A tyrosine lay on a helix of the target, a MerR-family transcriptional regulator from Actinomycetes, with arginines a turn farther along. This surface and the neighbouring strands formed the site for a 92-residue minibinder. Every structure and binding effect described here was computed, and none was measured.

Target sequence: MTEGDPLTPIRTVSEHFAVPISTLHYWERRGLISPRRQAGQRFYDADQLYRVALIKMWRTTGRIGIPEIARMLGAPGWQDTIAEQLSQLEEQLAALTAAHSYLTRLSNCRQSTPERCPEFRASVDLG

Starting binder sequence: NELDSVEPDEKYIFRDAIKFYRRQKKKGKGFDYNLDSEKEAKDFLREFIRNQFKEDGIPESDVEEDAKENFPSFKIRYKAFKAAGGSPDDDQ

Predicted complex (target, then binder):
Amino acid sequence: MTEGDPLTPIRTVSEHFAVPISTLHYWERRGLISPRRQAGQRFYDADQLYRVALIKMWRTTGRIGIPEIARMLGAPGWQDTIAEQLSQLEEQLAALTAAHSYLTRLSNCRQSTPERCPEFRASVDLG
Amino acid sequence: NELDSVEPDEKYIFRDAIKFYRRQKKKGKGFDYNLDSEKEAKDFLREFIRNQFKEDGIPESDVEEDAKENFPSFKIRYKAFKAAGGSPDDDQ
Repeated sequence: MTEGDPLTPIRTVSEHFAVPISTLHYWERRGLISPRRQAGQRFYDADQLYRVALIKMWRTTGRIGIPEIARMLGAPGWQDTIAEQLSQLEEQLAALTAAHSYLTRLSNCRQSTPERCPEFRASVDLG
Repeated sequence: NELDSVEPDEKYIFRDAIKFYRRQKKKGKGFDYNLDSEKEAKDFLREFIRNQFKEDGIPESDVEEDAKENFPSFKIRYKAFKAAGGSPDDDQ
């Protein structure tokens, strides 16, 4: 028994963070986490628990892909990965804003079919 | 004994995979994997991995790699599961 460091078994980690054990194994194979092995079972110290929490947050809230997270954890310059993700999110926001604006204009039309809407018809690029 | 060659923690992955198999069979939407066939068991495992990571956006190359890494343990555990009288088609 190792003294000093509290160790958390993988099932408890999985339940606490709501991360499937298969996902934790995948993250380990990708080098994102490195749990300790004791008697063929995985245990997480405080540093590995924190890393699980970070990866989950980056994946879910940050919408950052696993290959990008692996680069962030493995090399200097992780801020470039954040900047790339921000740029992608900004493009998605612009596209969603344009879609919302477009559909809002269409929804204001009182014609019996959308093909008859003068404003919509004038906005289409046919050539 | 083949189970002695696989890590104990992998039993949770196996059980999640069988739960996934059973859920998909109950949906009845053309889910048709014969787990006794090595080829079809590998195809099933890829589908399971895709489902587990569907919101994580992992590339297909990682799905394939993960399936390769997990298949030996899955095969051994499925064999033991059947020898103990288990069936993936059983309702619980």

Each variant was made by mutating the binder in the best design so far, and was compared with that design.

The first mutation, p.Glu7Asp, shortened a loop residue that formed salt bridges with target Arg37 and Arg42. When it was introduced, predicted binding held steady. Aspartate kept both partners, suggesting that charge mattered more than reach, and the starting design was retained.

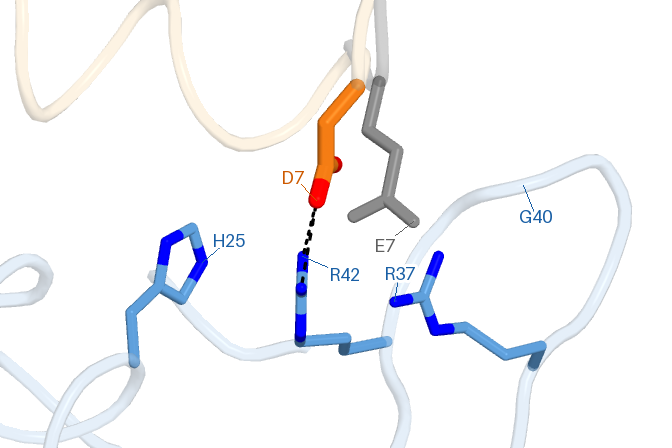
The p.Glu7Asp site, with the old side chain in gray, the new one in orange, and target residues including Arg37 and Arg42 in blue. Dashes in these pictures mark polar contacts in a single prediction; a bond that most other predictions lack is treated as absent in the text.

Binder Asp56, in the loop after the second helix, paired with target Arg59. Under p.Asp56Phe, modelled binding was better. The ring gave up the salt bridge but lay against target Val19, Pro20, Thr23, Arg59 and Thr60, probably burying enough nonpolar surface to repay the loss. Phe56 was carried forward.

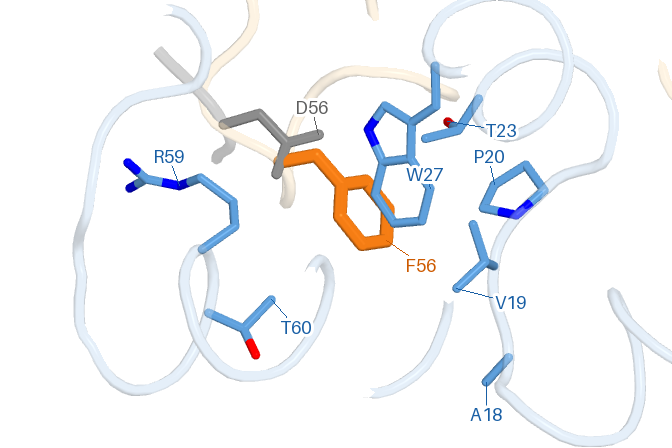
The p.Asp56Phe site with target Val19, Pro20, Thr23, Arg59 and Thr60.

The next variant combined p.Glu65Trp and p.Glu69Leu, replacing third-helix acids paired with target Arg30 and Arg29, respectively. Its predicted binding was on par with that of the best design so far. Trp65 rested on target Tyr26, Arg29 and Arg30, while Leu69 only grazed Arg29. New packing may have offset the lost ion pairs; neither mutation was kept.

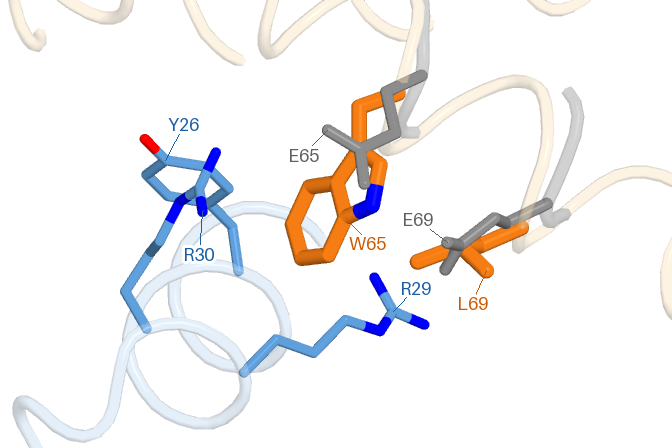
Mutations p.Glu65Trp and p.Glu69Leu with target Tyr26, Arg29 and Arg30.

Another variant joined p.Asp9Asn to the reversion p.Phe56Asp. Binder Asp9, in the first helix, held both the side chain and backbone of target Arg42, while Phe56 covered the patch around target Pro20. Against the target, this variant was predicted to perform far worse. It could not be placed reliably, so its contacts were unknown, although both mutations plausibly contributed.

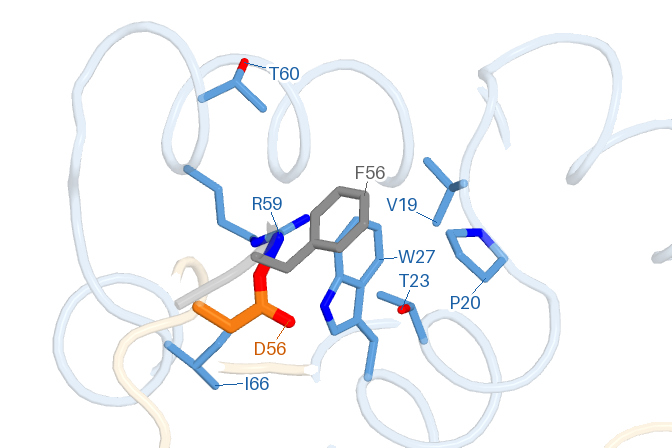
The p.Phe56Asp site with target Val19, Pro20, Trp27 and Arg59.

Binder Asp66, in the third helix, formed a salt bridge with target Arg29. When p.Asp66Glu was introduced, computed binding improved. Glutamate kept the bridge and also reached target Tyr26, so its extra methylene apparently added packing at no cost in charge. Glu66 joined Phe56 in the best design so far.

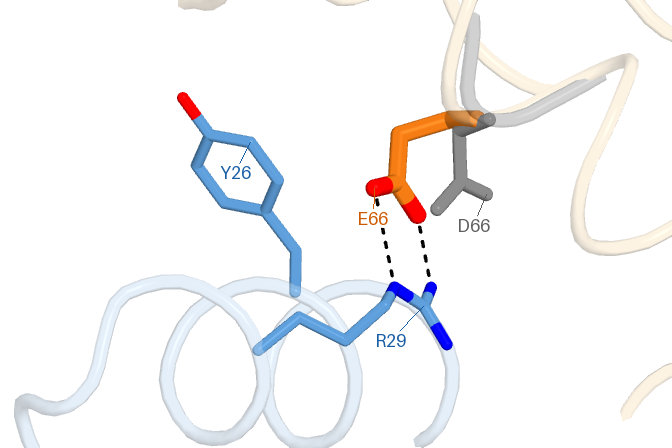
The p.Asp66Glu site with target Tyr26 and Arg29.

Binder Glu7 still paired with target Arg37 and Arg42. Under p.Glu7Tyr, predicted binding was worse. The tyrosine found no lasting partner, and binder Asp9 lost its hydrogen bond to the Arg42 backbone. A neutral ring seemed a poor substitute for an acid beside these arginines.

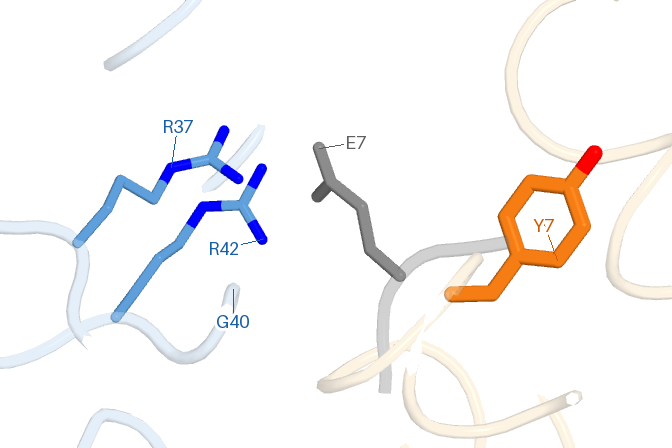
The p.Glu7Tyr site with target Arg37, Gly40 and Arg42.

The p.Glu66Lys variant reversed the charge of the residue touching target Tyr26 and Arg29. Its modelled binding was far weaker than that of the best design so far. Lysine turned to target Ser22, probably repelled by Arg29, and a new bridge from binder Glu69 to that arginine did not compensate.

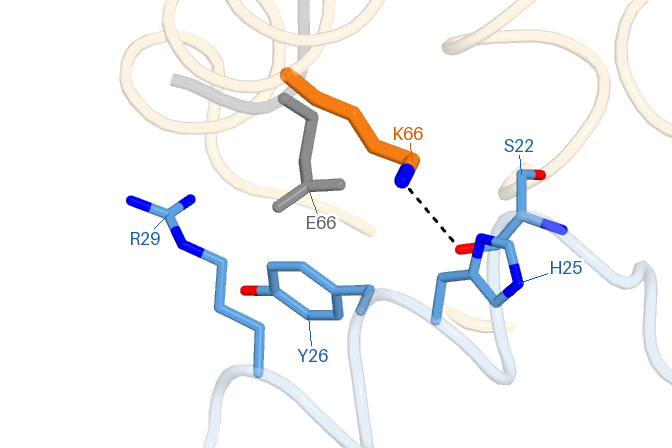
The p.Glu66Lys site with target Ser22, Tyr26 and Arg29.

The mutation p.Glu7Asp then recurred, now alongside Glu66, again shortening the partner of target Arg37 and Arg42. In the prediction, it performed on par with the best design so far. Aspartate bridged only to Arg42 this time, which apparently sufficed, and Glu7 stayed.

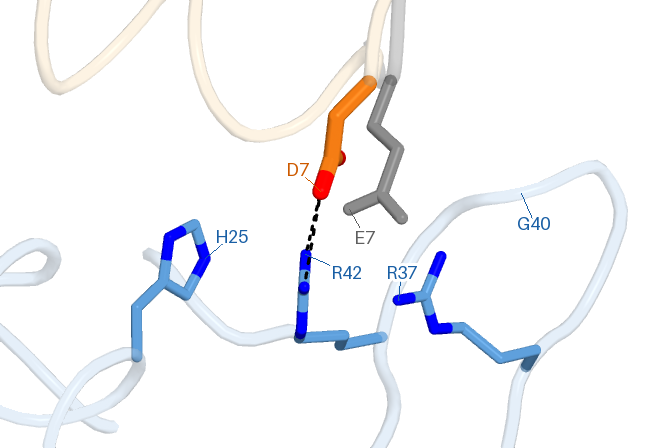
The p.Glu7Asp site with target His25, Arg37, Gly40 and Arg42.

Binder Gln52, in the second helix, lay against target Pro20 and hydrogen-bonded to Ser22. When p.Gln52Tyr was introduced, predicted binding declined sharply. Tyrosine merely brushed target Pro20 and Thr23, and the backbone of binder Phe56 lost a hydrogen bond to target Arg59. The ring probably could not reproduce the slender amide's fit.

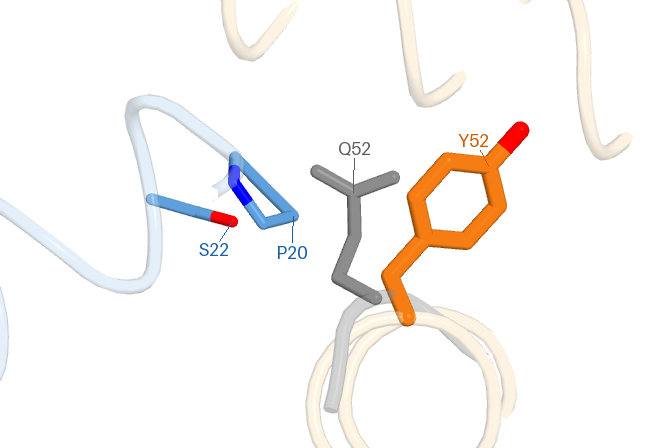
The p.Gln52Tyr site with target Pro20 and Ser22.

Binder Asn70, in the third helix, made only glancing contact with target Arg29. Under p.Asn70Gln, computed binding was worse. Glutamine skimmed target Ser22 and Arg29, and these faint contacts did not explain the decline.

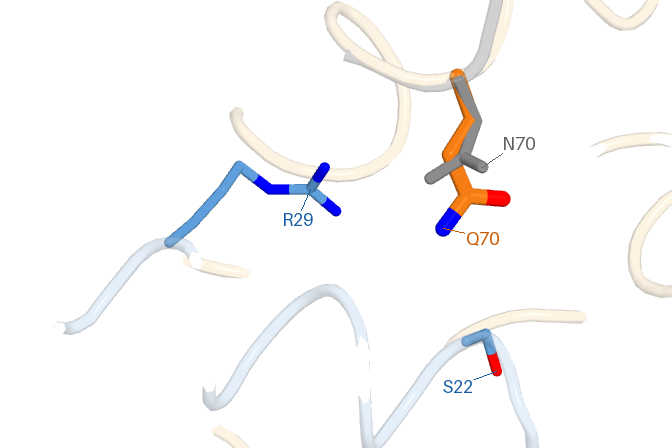
The p.Asn70Gln site with target Ser22 and Arg29.

A variant carrying p.Gln52Glu and p.Phe53Met altered both the hydrogen-bond partner of target Ser22 and the adjacent ring, which covered target Ser22, Thr23 and Tyr26. Its predicted binding was on par with that of the best design so far. Glu52, similar in shape to glutamine, preserved that residue's contacts. Met53 kept only Tyr26, a loss perhaps offset by binder Ile58 meeting target Ile66. Neither mutation was kept.

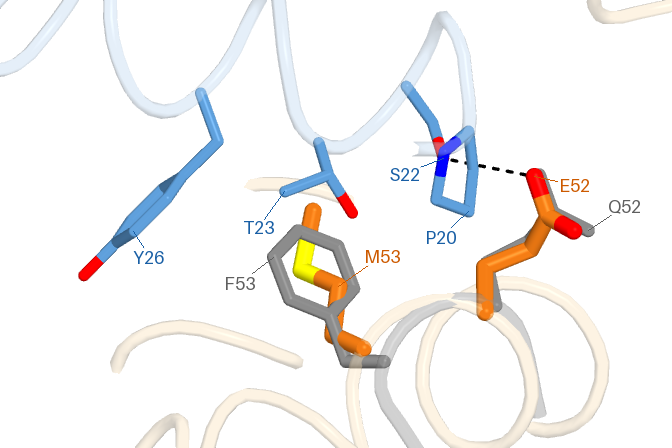
Mutations p.Gln52Glu and p.Phe53Met with target Pro20, Ser22, Thr23 and Tyr26.

The mutation p.Ile13Tyr enlarged a first-helix residue nestled against target Ile21, Ser22 and His25. Against the target, this variant was predicted to perform about as well as the best design so far. Tyrosine lost Ile21 but retained Ser22 and His25, apparently enough packing to break even. Ile13 stayed.

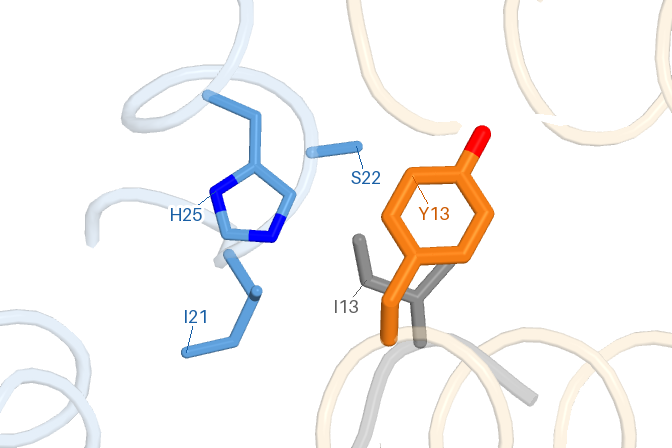
The p.Ile13Tyr site with target Ile21, Ser22 and His25.

In p.Ile13Thr, a smaller, more polar side chain faced the same target patch. When it was introduced, modelled binding declined. Threonine scarcely reached Ile21, Ser22 or His25, suggesting that the position needed more bulk.

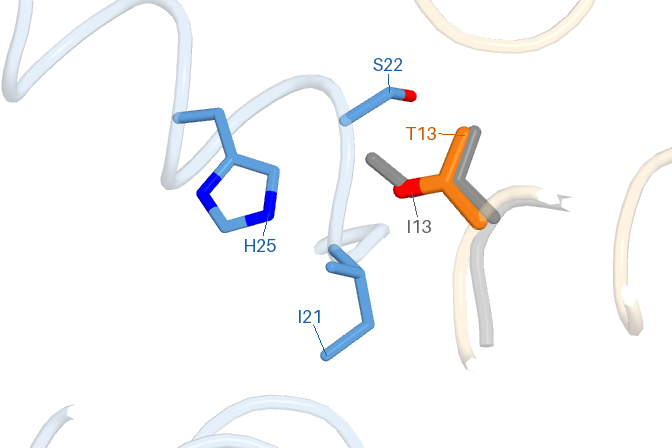
The p.Ile13Thr site with target Ile21, Ser22 and His25.

Next, p.Ile13His altered that same packing residue while p.Glu66Lys replaced the partner of target Tyr26 and Arg29. Under these mutations, predicted binding was far worse, and no dependable arrangement of the complex emerged. Lys66 alone had already been very costly, so the effect of histidine could not be judged.

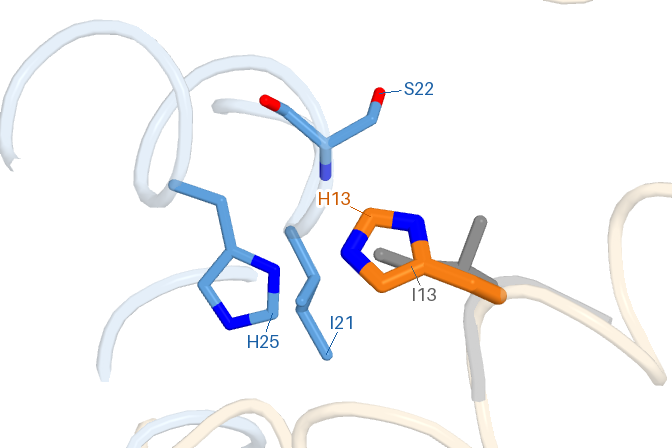
The p.Ile13His site, with the variant laid onto the earlier design's pose beside target Ile21, Ser22 and His25.

The p.Arg15Lys variant changed a first-helix arginine lying close to the like charge of target Arg11. Its computed binding was on par with that of the best design so far. Lysine made no stable contact and, being positive too, presumably offered Arg11 no attraction. It was not kept.

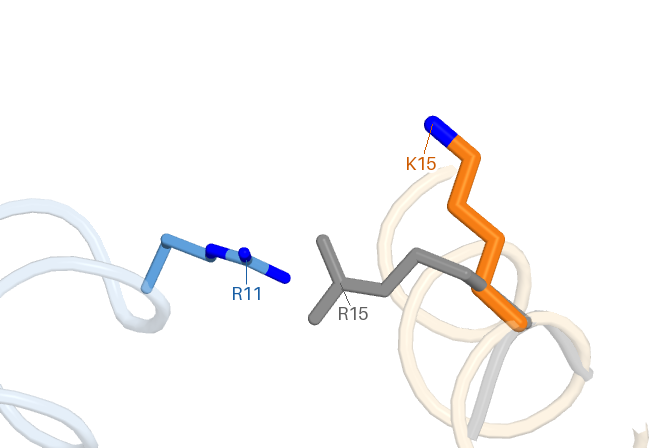
The p.Arg15Lys site with target Arg11.

The mutation p.Asp9Thr removed the acid that gripped target Arg42 and touched Ile10 and Gln41. Against the target, this variant was predicted to perform far worse. Threonine still touched Ile10 and Gln41 and hydrogen-bonded to Arg42, but the salt bridge and the bond to the target backbone were gone. A hydroxyl apparently could not do the work of the carboxylate.

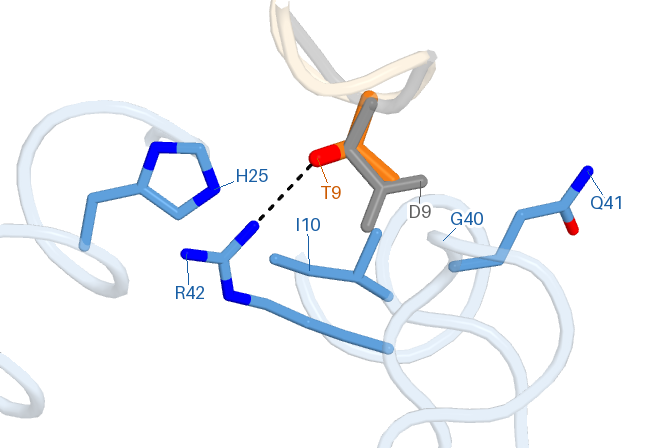
The p.Asp9Thr site with target Ile10, Gln41 and Arg42.

Another variant combined p.Arg15Glu, reversing the charge beside target Arg11, with p.Glu69Ile, replacing an acid that leaned on target Arg29. When both were introduced, predicted binding improved. Binder Glu15 and its neighbour Asp16 formed salt bridges with Arg11, while Ile69 maintained the packing on Arg29. Turning repulsion into attraction was a plausible cause, although neither mutation was tested alone. Both were carried forward.

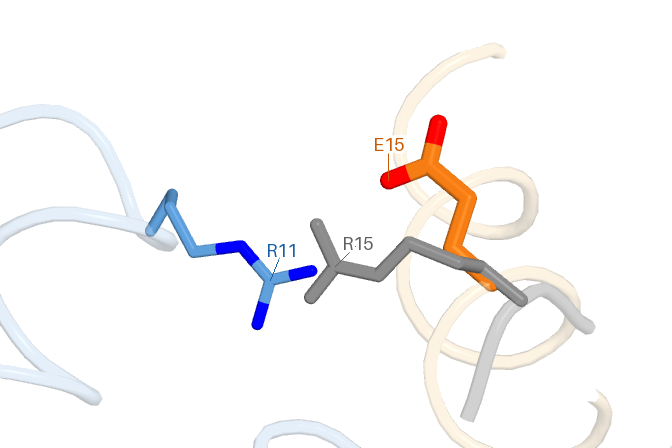
The p.Arg15Glu site with target Arg11.

Binder Phe53 still covered target Ser22, Thr23 and Tyr26. Under p.Phe53His, modelled binding was essentially unaffected. The smaller ring retained Thr23 and Tyr26, which seemed sufficient, and Phe53 stayed.

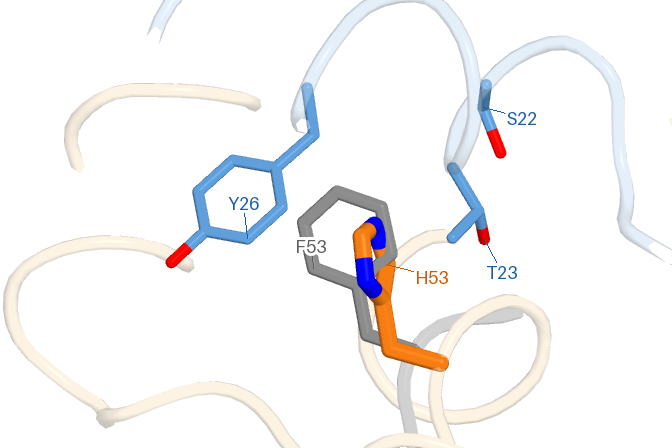
The p.Phe53His site with target Ser22, Thr23 and Tyr26.

The p.Arg77Leu variant altered a third-helix residue with no persistent target contact. Its predicted binding was on par with that of the best design so far. Leucine likewise found no partner, as expected of a position outside the interface, and was not kept.

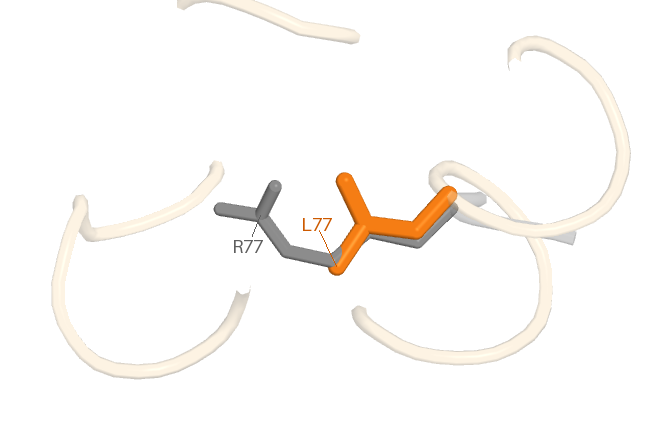
The p.Arg77Leu site, with no target residue close enough to be drawn.

The best design overall carried p.Arg15Glu, p.Asp56Phe, p.Asp66Glu and p.Glu69Ile. It was predicted to bind far better than the starting design, and its interface was modelled with confidence.

Final binder sequence: NELDSVEPDEKYIFEDAIKFYRRQKKKGKGFDYNLDSEKEAKDFLREFIRNQFKEFGIPESDVEEEAKINFPSFKIRYKAFKAAGGSPDDDQ

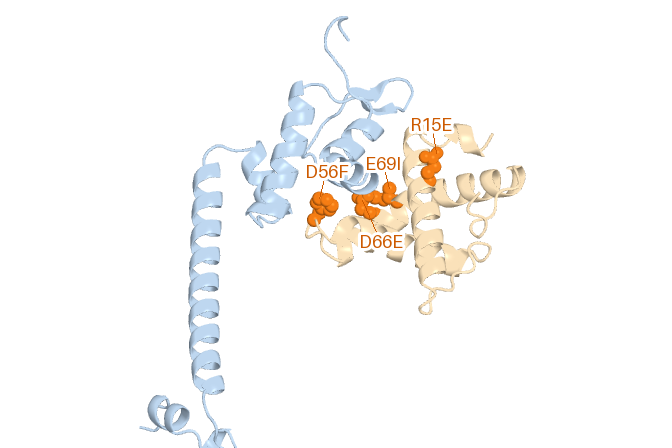
The whole final complex, with the target in pale blue, the binder in pale orange, and side chains that differ from the start as orange spheres.

Taken together, the predictions favoured acids facing the target's arginines: aspartate at binder position 9 for Arg42, either acid at position 7 near Arg37 and Arg42, and glutamate at position 66, long enough to reach both Arg29 and Tyr26. Glutamate at position 15, facing target Arg11, was favoured in combination with isoleucine at 69. Binder Asp16 and Asp62 also paired with target Arg11 and Arg30, respectively, but were never varied.

Elsewhere the predictions favoured close packing. Binder position 56 did better with phenylalanine on the patch around target Val19 and Pro20 than with an acid paired to Arg59. Position 13 suited a substantial side chain such as isoleucine or tyrosine, and position 52 a slender hydrogen-bond partner for target Ser22. Position 53 tolerated replacements that stayed on target Tyr26. The choices to avoid, by these predictions, were a positive charge at 66, loss of the acid at 7 or 9, tyrosine at 52, a small polar residue at 13 and, for reasons that remained unclear, glutamine at 70.